Interviewer: What surface of the target does this nanobody cover?

Designer: It covers a patch of beta strands and adjoining loops on a lipoyl-binding domain-containing protein from Pseudomonadota, where exposed hydrophobic side chains lie beside acidic ones. All the structures here are computed, so every effect on binding is a prediction, not a measurement.

Interviewer: The target sequence is: MSEIELRSDVTGSVWRVLLKEGDAVDEDQSLMILESMKMEIPLAASESGRIARILVQEGDAIREGQVVAVLEV

The starting nanobody is: EVQLVESGGGVVQPGGSLRLSCAASGFTLSKRWMYWYRQAAGIERELIASIISEDLTFYVDSVKGRFTISRDNSENTMYLQMNSLRAEDTGLYYCAKAKPGVAYSRGLSPSGGDVWGQGTLVTVSS

The two are predicted to dock like this:
């Protein structure tokens, strides 16, 4: 069992969180939507697994490269 | 294999209604950002509606208030309810699955789909 970090590709904010800790997630399934420069950017799981942690909440400011979630794969 | 199949198109009078279906296989439709596009003859394919969740849907101005996107997770199927149809709604209607990581303006992207159906024809004529 291994964990992987999901990181934001943008500096902006968290607009929506779609899943919660413990949820199963498929590869390419969006777990949250980020907002940067008035654009909505889905953040998708890179692998199928389970969401171990969500490290941000709706409205939080985020920076490019910031870890926003951890998957258990 | 990932597949989308549109159905429900037909010929209707102006002011009429149709409900289009988009049956998905090879993936769970409710876990993806999904789109409806349409294409009139001689025109580029136009994004008209998108859905992320039951509470998070987007429409272009030309269909807002007349079209409703929804989905039935037990049937792995997305729908487009089209009311108050007009002649300019005539065209070939496609559903599409979103590409991961493609940026959108208000959940709408002109080039966001990576898997498409074959389309279903809607003709609005008197």
């Amino acid at each position: 069992m291994s964990e992987i970090e999901l990181r934001s590709d943008v500096t902006g904010s968290v607009w929506r969180v779609l899943l919660k800790e413990g949820d199963a997630v498929d590869e390419d399934q969006s777990l949250m939507i980020l907002e940067s420069m008035k654009m909505e950017i889905p953040l998708a799981a890179s692998e199928s697994g389970r969401i171990a942690r969500i490290l941000v909440q709706e409205g939080d400011a985020i920076r490019e490269g910031q870890v926003v979630a951890v998957l258990e794969v | 294999e990932v597949q989308l199949v549109e159905s429900g198109g037909g010929v209707v009078q102006p002011g009429g209604s149709l409900r289009l279906s988009c049956a998905a296989s090879g993936f769970t439709l409710s876990k993806r950002w999904m789109y409806w596009y349409r294409q009139a003859a001689g025109i580029e394919r136009e994004l008209i509606a998108s859905i992320i969740s039951e509470d998070l849907t987007f429409y272009v101005d030309s269909v807002k208030g007349r079209f409703t996107i929804s989905r039935d997770n037990s049937e792995n199927t997305m729908y487009l309810q089209m009311n108050s149809l007009r002649a300019e709604d005539t065209g070939l209607y496609y559903c599409a699955k979103a590409k991961p990581g493609v940026a959108y303006s208000r959940g709408l992207s002109p080039s966001g789909g990576d898997v498409w159906g074959q389309g279903t024809l809607v003709t609005v004529s008197s």

How do they meet?

Designer: With each chain numbered sequentially, the binder's CDR1 uses Lys31 and Arg32 to reach the target loop from Asp26 to Gln29, while Trp33 rests on target Pro42. In CDR2, Ile52 meets target Leu18 and Ile33, and Leu56 and Phe58 cover target Trp15. The CDR3 backbone hydrogen-bonds to target Glu40.

Interviewer: All mutations are in the binder. What does S105F in CDR3 do?

Designer: It is predicted to boost binding. Ser105 only grazes target Glu40, whereas Phe105 lies against target Met39 and hydrogen-bonds to Glu40 through its backbone. An aromatic ring suits methionine's flexible, nonpolar side chain, which plausibly explains the gain. This variant becomes the running best.

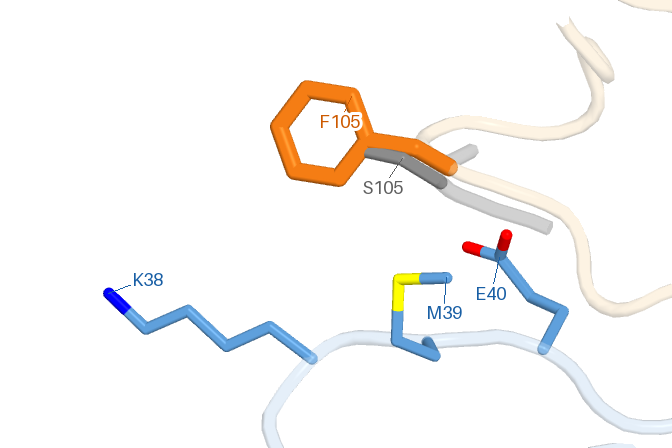
S105F beside target Lys38, Met39 and Glu40, with the old side chain gray, the new one orange and target residues blue. Only one of the repeated predictions is pictured each time, with dashes for its possible hydrogen bonds; a bond that most other predictions lack is treated as absent in the text.

Interviewer: And R106Y, next door?

Designer: That is predicted to diminish binding, so Arg106 stays. Its backbone bonds to target Glu40, while the tyrosine variant has no reliable placement. Losing a positive charge near that glutamate may be the cost.

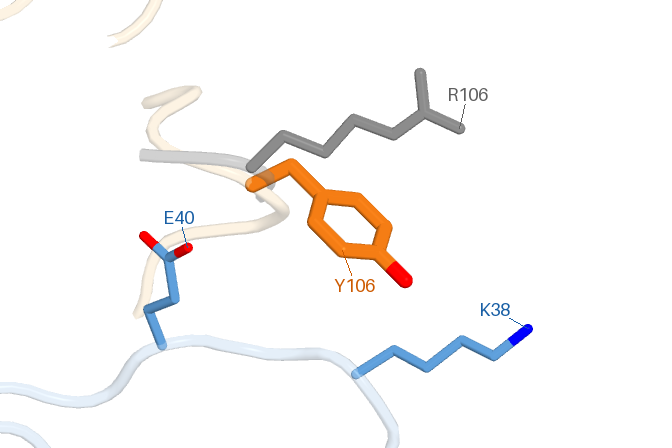
R106Y with target Lys38 and Glu40.

Interviewer: What about L56F/Y104A/F105Y, across CDR2 and CDR3?

Designer: It is predicted to leave binding about the same, and is not kept. Position 56 moves from target Trp15 to Arg16, and 105 trades target Met39 and Glu40 for Lys38. Ala104 loses tyrosine's contact with target Pro42 but retains the backbone-to-backbone hydrogen bond with Glu40, which needs no ring. Gains and losses may cancel.

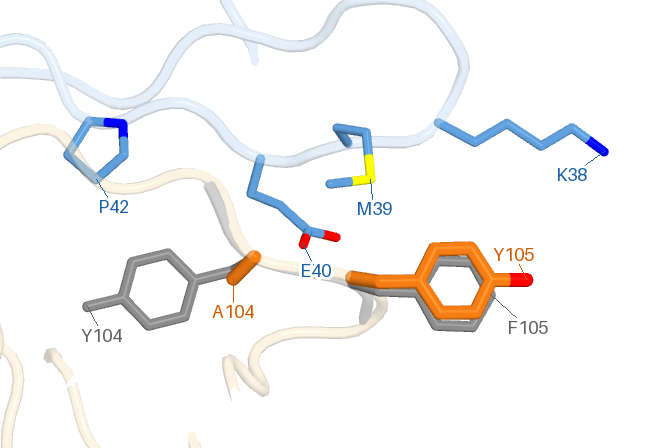
Y104A/F105Y with target Lys38, Met39, Glu40 and Pro42.

Interviewer: How does K31H/Y104K/R106K, in CDR1 and CDR3, fare?

Designer: It is predicted to stabilize the complex greatly, and becomes the running best. Lys31 lies against target Asp26 and Gln29, forming a salt bridge with the aspartate. His31 instead rests on target Leu18 and Leu19 and pairs backbones with target Ser30. The binder's own Ser30 gains a backbone hydrogen bond to target Gln29.

Lys104 and Lys106 preserve the backbone bonds to target Glu40, although the tyrosine's contact with Pro42 goes. Close packing in CDR1 may be worth more than an exposed salt bridge, and a slender lysine at 104 may suit the space beside Glu40, but the three mutations cannot be credited separately.

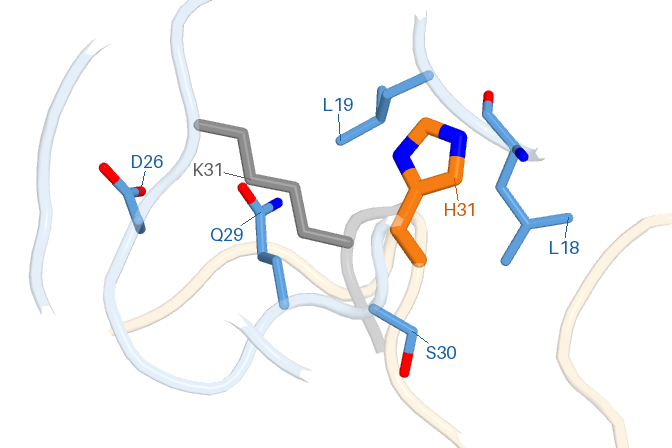
K31H with target Leu18, Leu19, Asp26, Gln29 and Ser30.

Interviewer: What follows from S30G/L56W/F58L, in CDR1 and CDR2?

Designer: It is predicted to diminish binding sharply, and is dropped. In the running best, binder Ser30 bonds to target Gln29, and Leu56 and Phe58 share target Trp15. The variant's arrangement is uncertain. Redistributing bulk might spoil the fit around the tryptophan, and glycine might loosen CDR1.

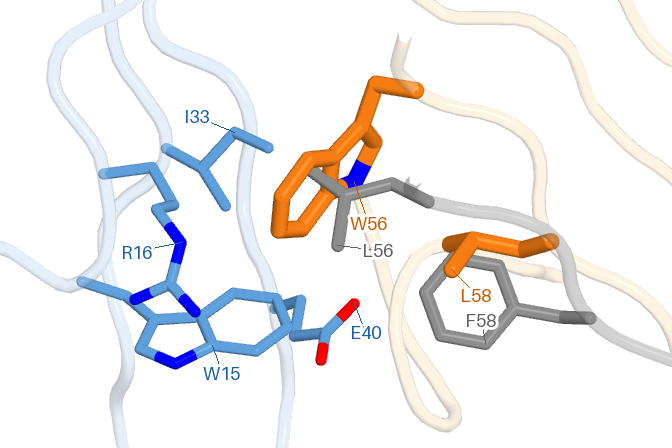
L56W/F58L with target Trp15, Arg16, Ile33 and Glu40.

Interviewer: And V102K alone, in CDR3?

Designer: It is predicted to destabilize the complex severely, so valine stays. Val102 merely brushes target Glu40 and Pro42, and the lysine variant cannot be placed dependably, so contacts don't explain the loss. Perhaps valine supports the loop's shape.

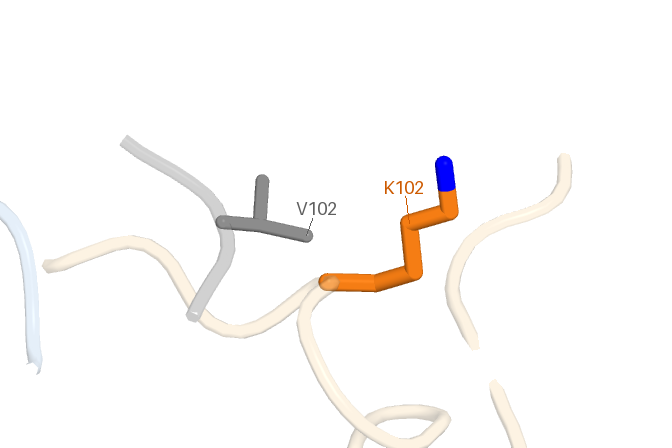
V102K, with no target residue close enough to be drawn.

Interviewer: What does T28H/R32L/A103V do to CDR1 and CDR3?

Designer: This set is predicted to diminish binding greatly, and is not kept. Binder Thr28 hydrogen-bonds to target Gln29, Arg32 lies against that glutamine and bonds to the target's Glu27 backbone, and Ala103 touches target Met39. The new contacts are unresolved. Leucine's side chain cannot donate hydrogen bonds as arginine's does, which is one possible cause.

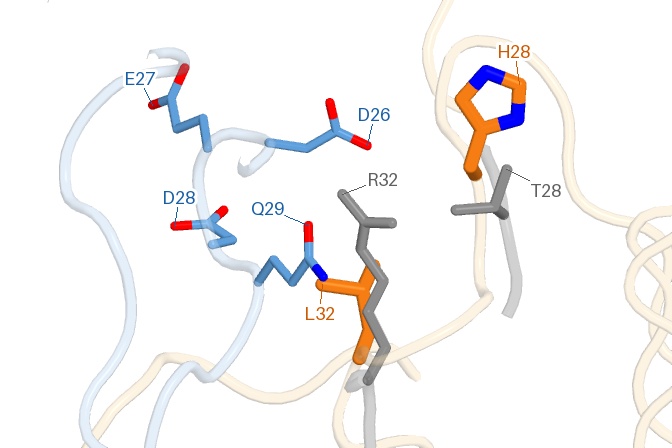
T28H/R32L with target Asp26, Glu27, Asp28 and Gln29.

Interviewer: How about W33Q/P100R/F105S, in the same loops?

Designer: It is predicted to destabilize the complex strongly, leaving the running best unchanged. There, Trp33 covers target Ile33 and Pro42, Pro100 meets target Asp28, and Phe105 now only skims target Lys38 through Glu40. No trustworthy structure emerges for the variant, but swapping three rings for polar side chains probably sacrifices packing and rigidity.

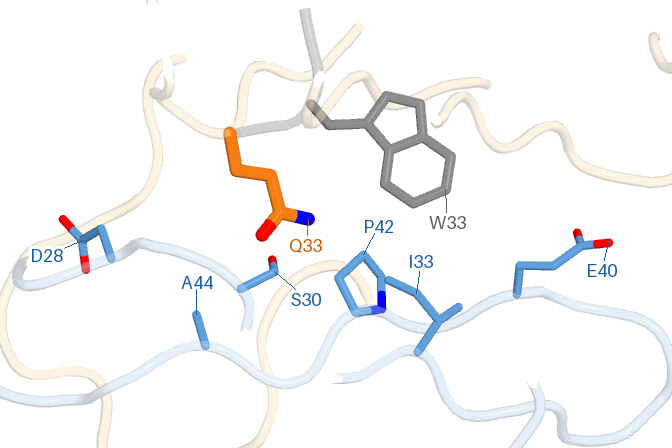
W33Q with target residues including Ile33, Glu40 and Pro42.

Interviewer: And S30H/W33Y/F105R?

Designer: That combination is predicted to diminish binding steeply, and is set aside. Whether position 30 still bonds to target Gln29 is unclear, as are the other new contacts. Tyrosine is aromatic but may cover target Ile33 and Pro42 less fully than tryptophan, though either accompanying mutation could be responsible.

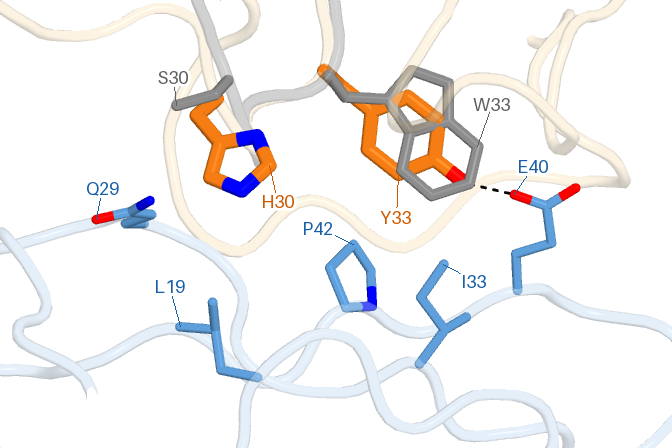
S30H/W33Y with target Leu19, Gln29, Ile33, Glu40 and Pro42.

Interviewer: What does P100E do in CDR3?

Designer: It is predicted to destabilize the complex, so proline remains. Both residues sit against target Asp28. Glutamate brings a negative charge beside another and removes proline's backbone restraint, and either could make the same contact less favorable.

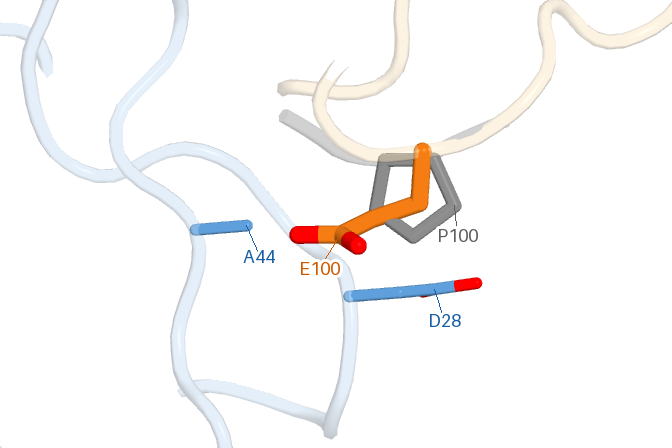
P100E with target Asp28 and Ala44.

Interviewer: What happens with H31W/R32S/K106H, in CDR1 and CDR3?

Designer: It is predicted to diminish binding heavily, and is discarded. The original residues engage the target's Leu18 and Leu19, its Glu27 backbone and Glu40, respectively, and their replacements cannot be located with confidence. Tryptophan may be too bulky, serine too short, or histidine too weakly charged.

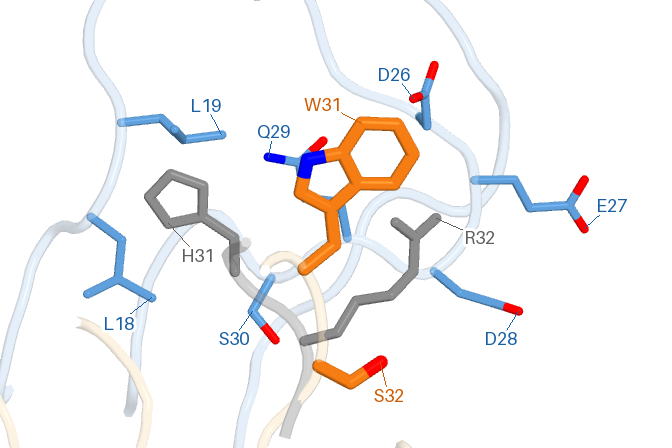
H31W/R32S with target Leu18, Leu19 and Asp26 through Ser30.

Interviewer: And S30R/L56R/K104F, with a mutation in each CDR?

Designer: It is predicted to destabilize the complex greatly, and none is carried forward. The running best uses these positions to contact target Gln29, Trp15 and Glu40, while the variant's geometry is unsettled. Arg56 might be repelled by nearby target Arg16, and Phe104 might fit beside Glu40 less well than lysine.

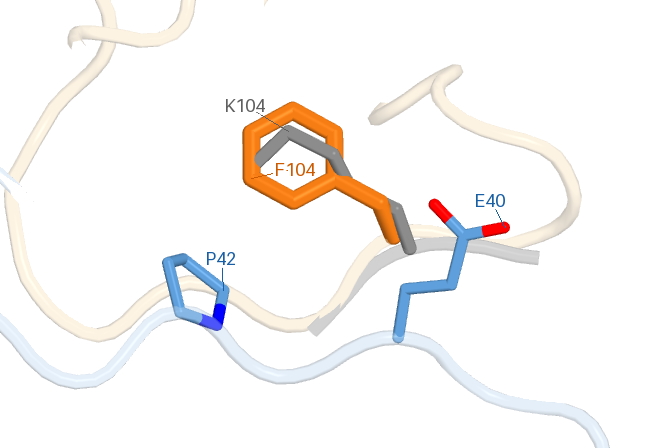
K104F with target Glu40 and Pro42.

Interviewer: Where does H31R/F105S/K106R land?

Designer: It is predicted to diminish binding sharply, so the running best holds. His31's contacts with the target leucines and the bond from 106 to target Glu40 cannot be confirmed in this poorly defined complex. Since earlier designs accommodate Arg106, the likelier causes are charge beside the leucines or loss of the Phe105 ring.

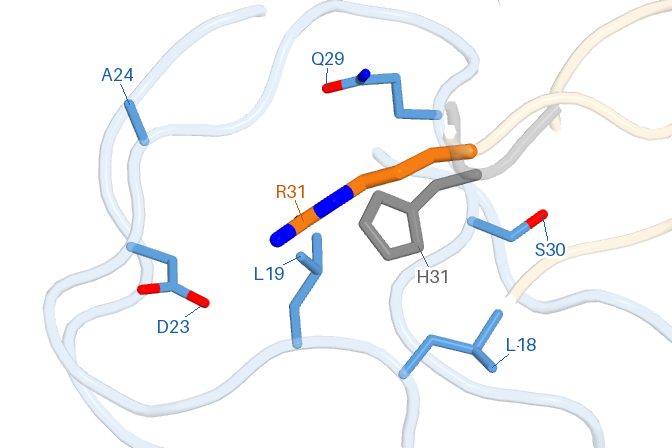
H31R, with the variant laid onto the earlier design's pose, near target Leu18, Leu19, Gln29 and Ser30.

Interviewer: What about W33I/F105S/K106R?

Designer: This variant is predicted to destabilize the complex severely, and is not retained. It has no dependable binding geometry. Isoleucine is hydrophobic but lacks the broad face that Trp33 offers target Ile33 and Pro42. However, F105S/K106R is shared with the previous variant, so W33I cannot take the blame alone.

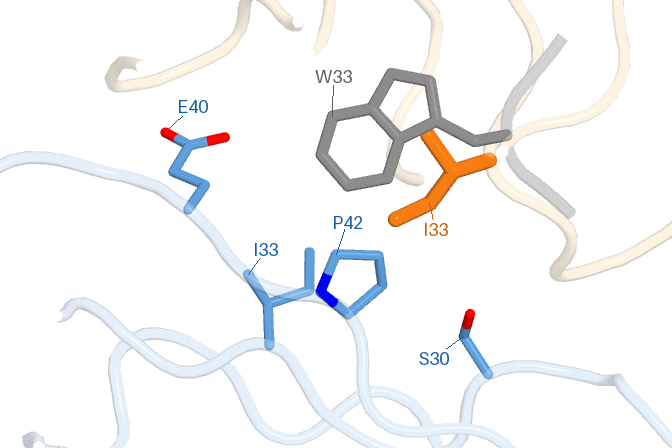
W33I with target Ser30, Ile33, Glu40 and Pro42.

Interviewer: And F58W/K104I/K106H, in CDR2 and CDR3?

Designer: Together they are predicted to diminish binding greatly, and are dropped. Phe58 rests on target Trp15, and both lysines bond to target Glu40 through their backbones. With the new contacts unknown, crowding at Trp15 and reduced positive charge near Glu40 are only possibilities.

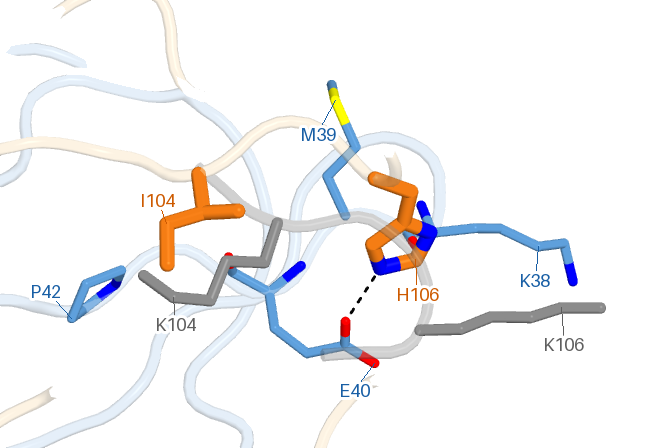
K104I/K106H with target Lys38, Met39, Glu40 and Pro42.

Interviewer: What does K104V do by itself?

Designer: It is predicted to destabilize the complex strongly, so lysine stays. Val104 keeps the backbone pairing with target Glu40 and even adds packing against it. That suggests the side chain matters beyond this bond, perhaps because a branched, nonpolar group is a poor neighbor for a carboxylate.

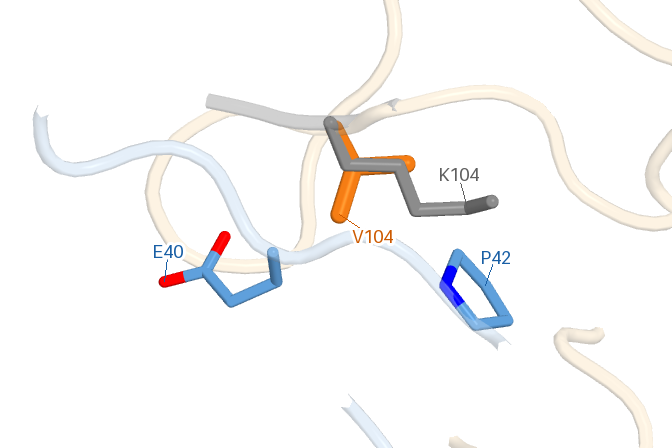
K104V with target Glu40 and Pro42.

Interviewer: And K104R?

Designer: Arginine is also predicted to diminish binding greatly, and is not adopted. Both the backbone bond to target Glu40 and the positive charge survive, so neither accounts for the result. Lysine's slimmer tip may fit where arginine's broad guanidinium does not.

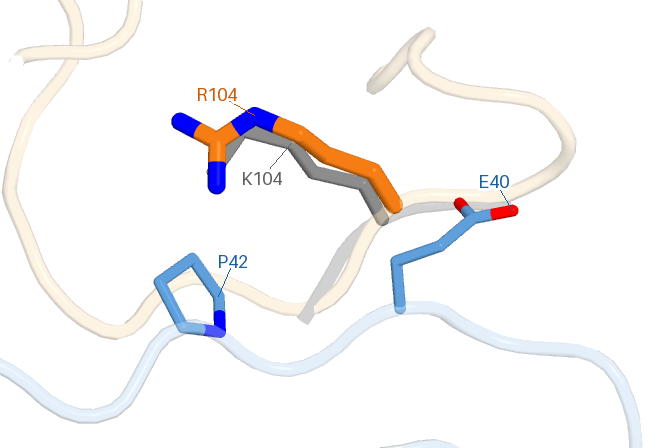
K104R with target Glu40 and Pro42.

Interviewer: What comes of P100T/G101I/V102T, three neighbors in CDR3?

Designer: The trio is predicted to destabilize the complex severely, so the running best stands. Pro100 rests against target Asp28, Gly101 only grazes target Ile41 and Pro42, and Val102 skims target Glu40 and Pro42. The variant's placement is too uncertain to assign new contacts. Proline restricts the backbone and glycine permits unusual turns, so replacing them may reshape the loop.

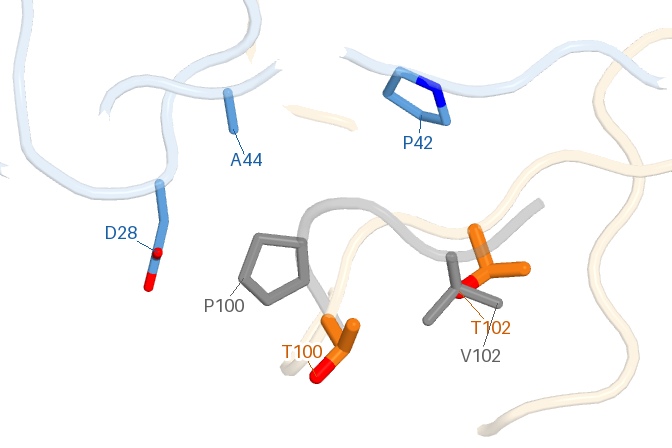
P100T/V102T with target Asp28, Pro42 and Ala44.

Interviewer: How does S30R/H31L/K106R, in CDR1 and CDR3, fare?

Designer: It is predicted to boost binding, and becomes the running best. Arg30 and Arg106 maintain the backbone bonds to target Gln29 and Glu40, respectively. Leu31 keeps histidine's contacts with target Leu18, Leu19 and the Ser30 backbone, and also lies against Gln29. Leucine plausibly suits this hydrophobic patch, while the arginines may complement an acidic target, but no variant separates their contributions.

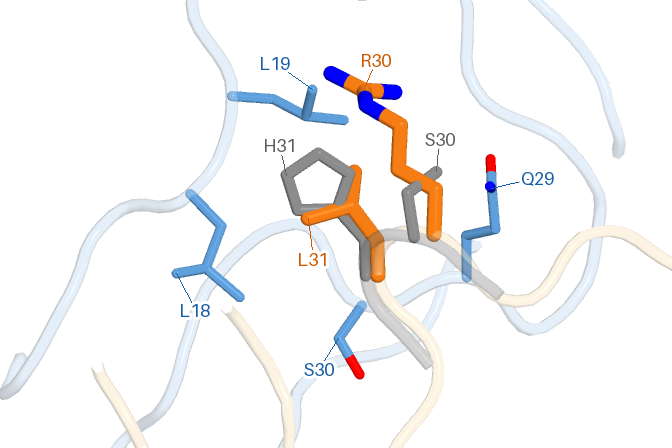
S30R/H31L with target Leu18, Leu19, Gln29 and Ser30.

Interviewer: Which design is best overall?

Designer: That last variant, whose sequence is: EVQLVESGGGVVQPGGSLRLSCAASGFTLRLRWMYWYRQAAGIERELIASIISEDLTFYVDSVKGRFTISRDNSENTMYLQMNSLRAEDTGLYYCAKAKPGVAKFRGLSPSGGDVWGQGTLVTVSS

It differs from the start by S30R/K31L/Y104K/S105F, with position 106 back at its original arginine. Together these mutations are predicted to boost binding greatly, and the interface is modelled with confidence.

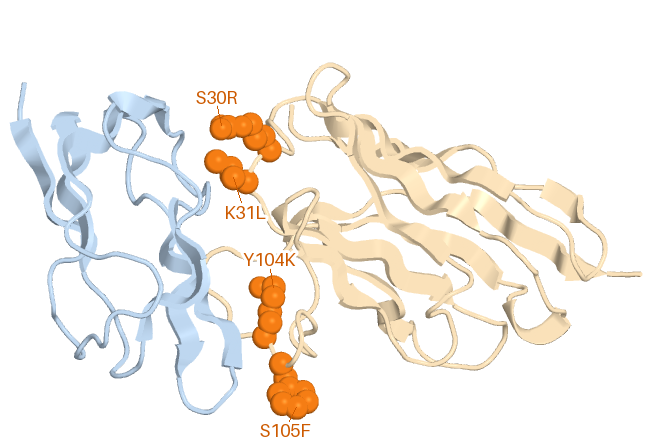
The whole final complex, with the target pale blue, the binder pale orange and the side chains that differ from the start as orange spheres.

Interviewer: So what does this target want from a binder?

Designer: The predictions favor nonpolar packing combined with backbone hydrogen bonds. In CDR1, that means a medium-sized, uncharged residue at 31 against target Leu18 and Leu19, a long hydrogen-bond donor like Arg32 reaching the target's Glu27 backbone, and broad Trp33 over target Ile33 and Pro42. In CDR2, hydrophobic Ile52 meets target Leu18 and Ile33, while Leu56 and Phe58 cover target Trp15. CDR3 holds target Glu40 through the backbones of 104, 106 and 107, favoring lysine specifically at 104, a basic residue at 106, and phenylalanine at 105 against target Met39.

They disfavor an acid at 100 beside target Asp28, lysine at 102, valine or arginine at 104, and tyrosine at 106. Variants replacing binder Arg32, Trp33 or Phe58 also fare poorly, though always alongside other mutations, so the case for keeping each is less direct.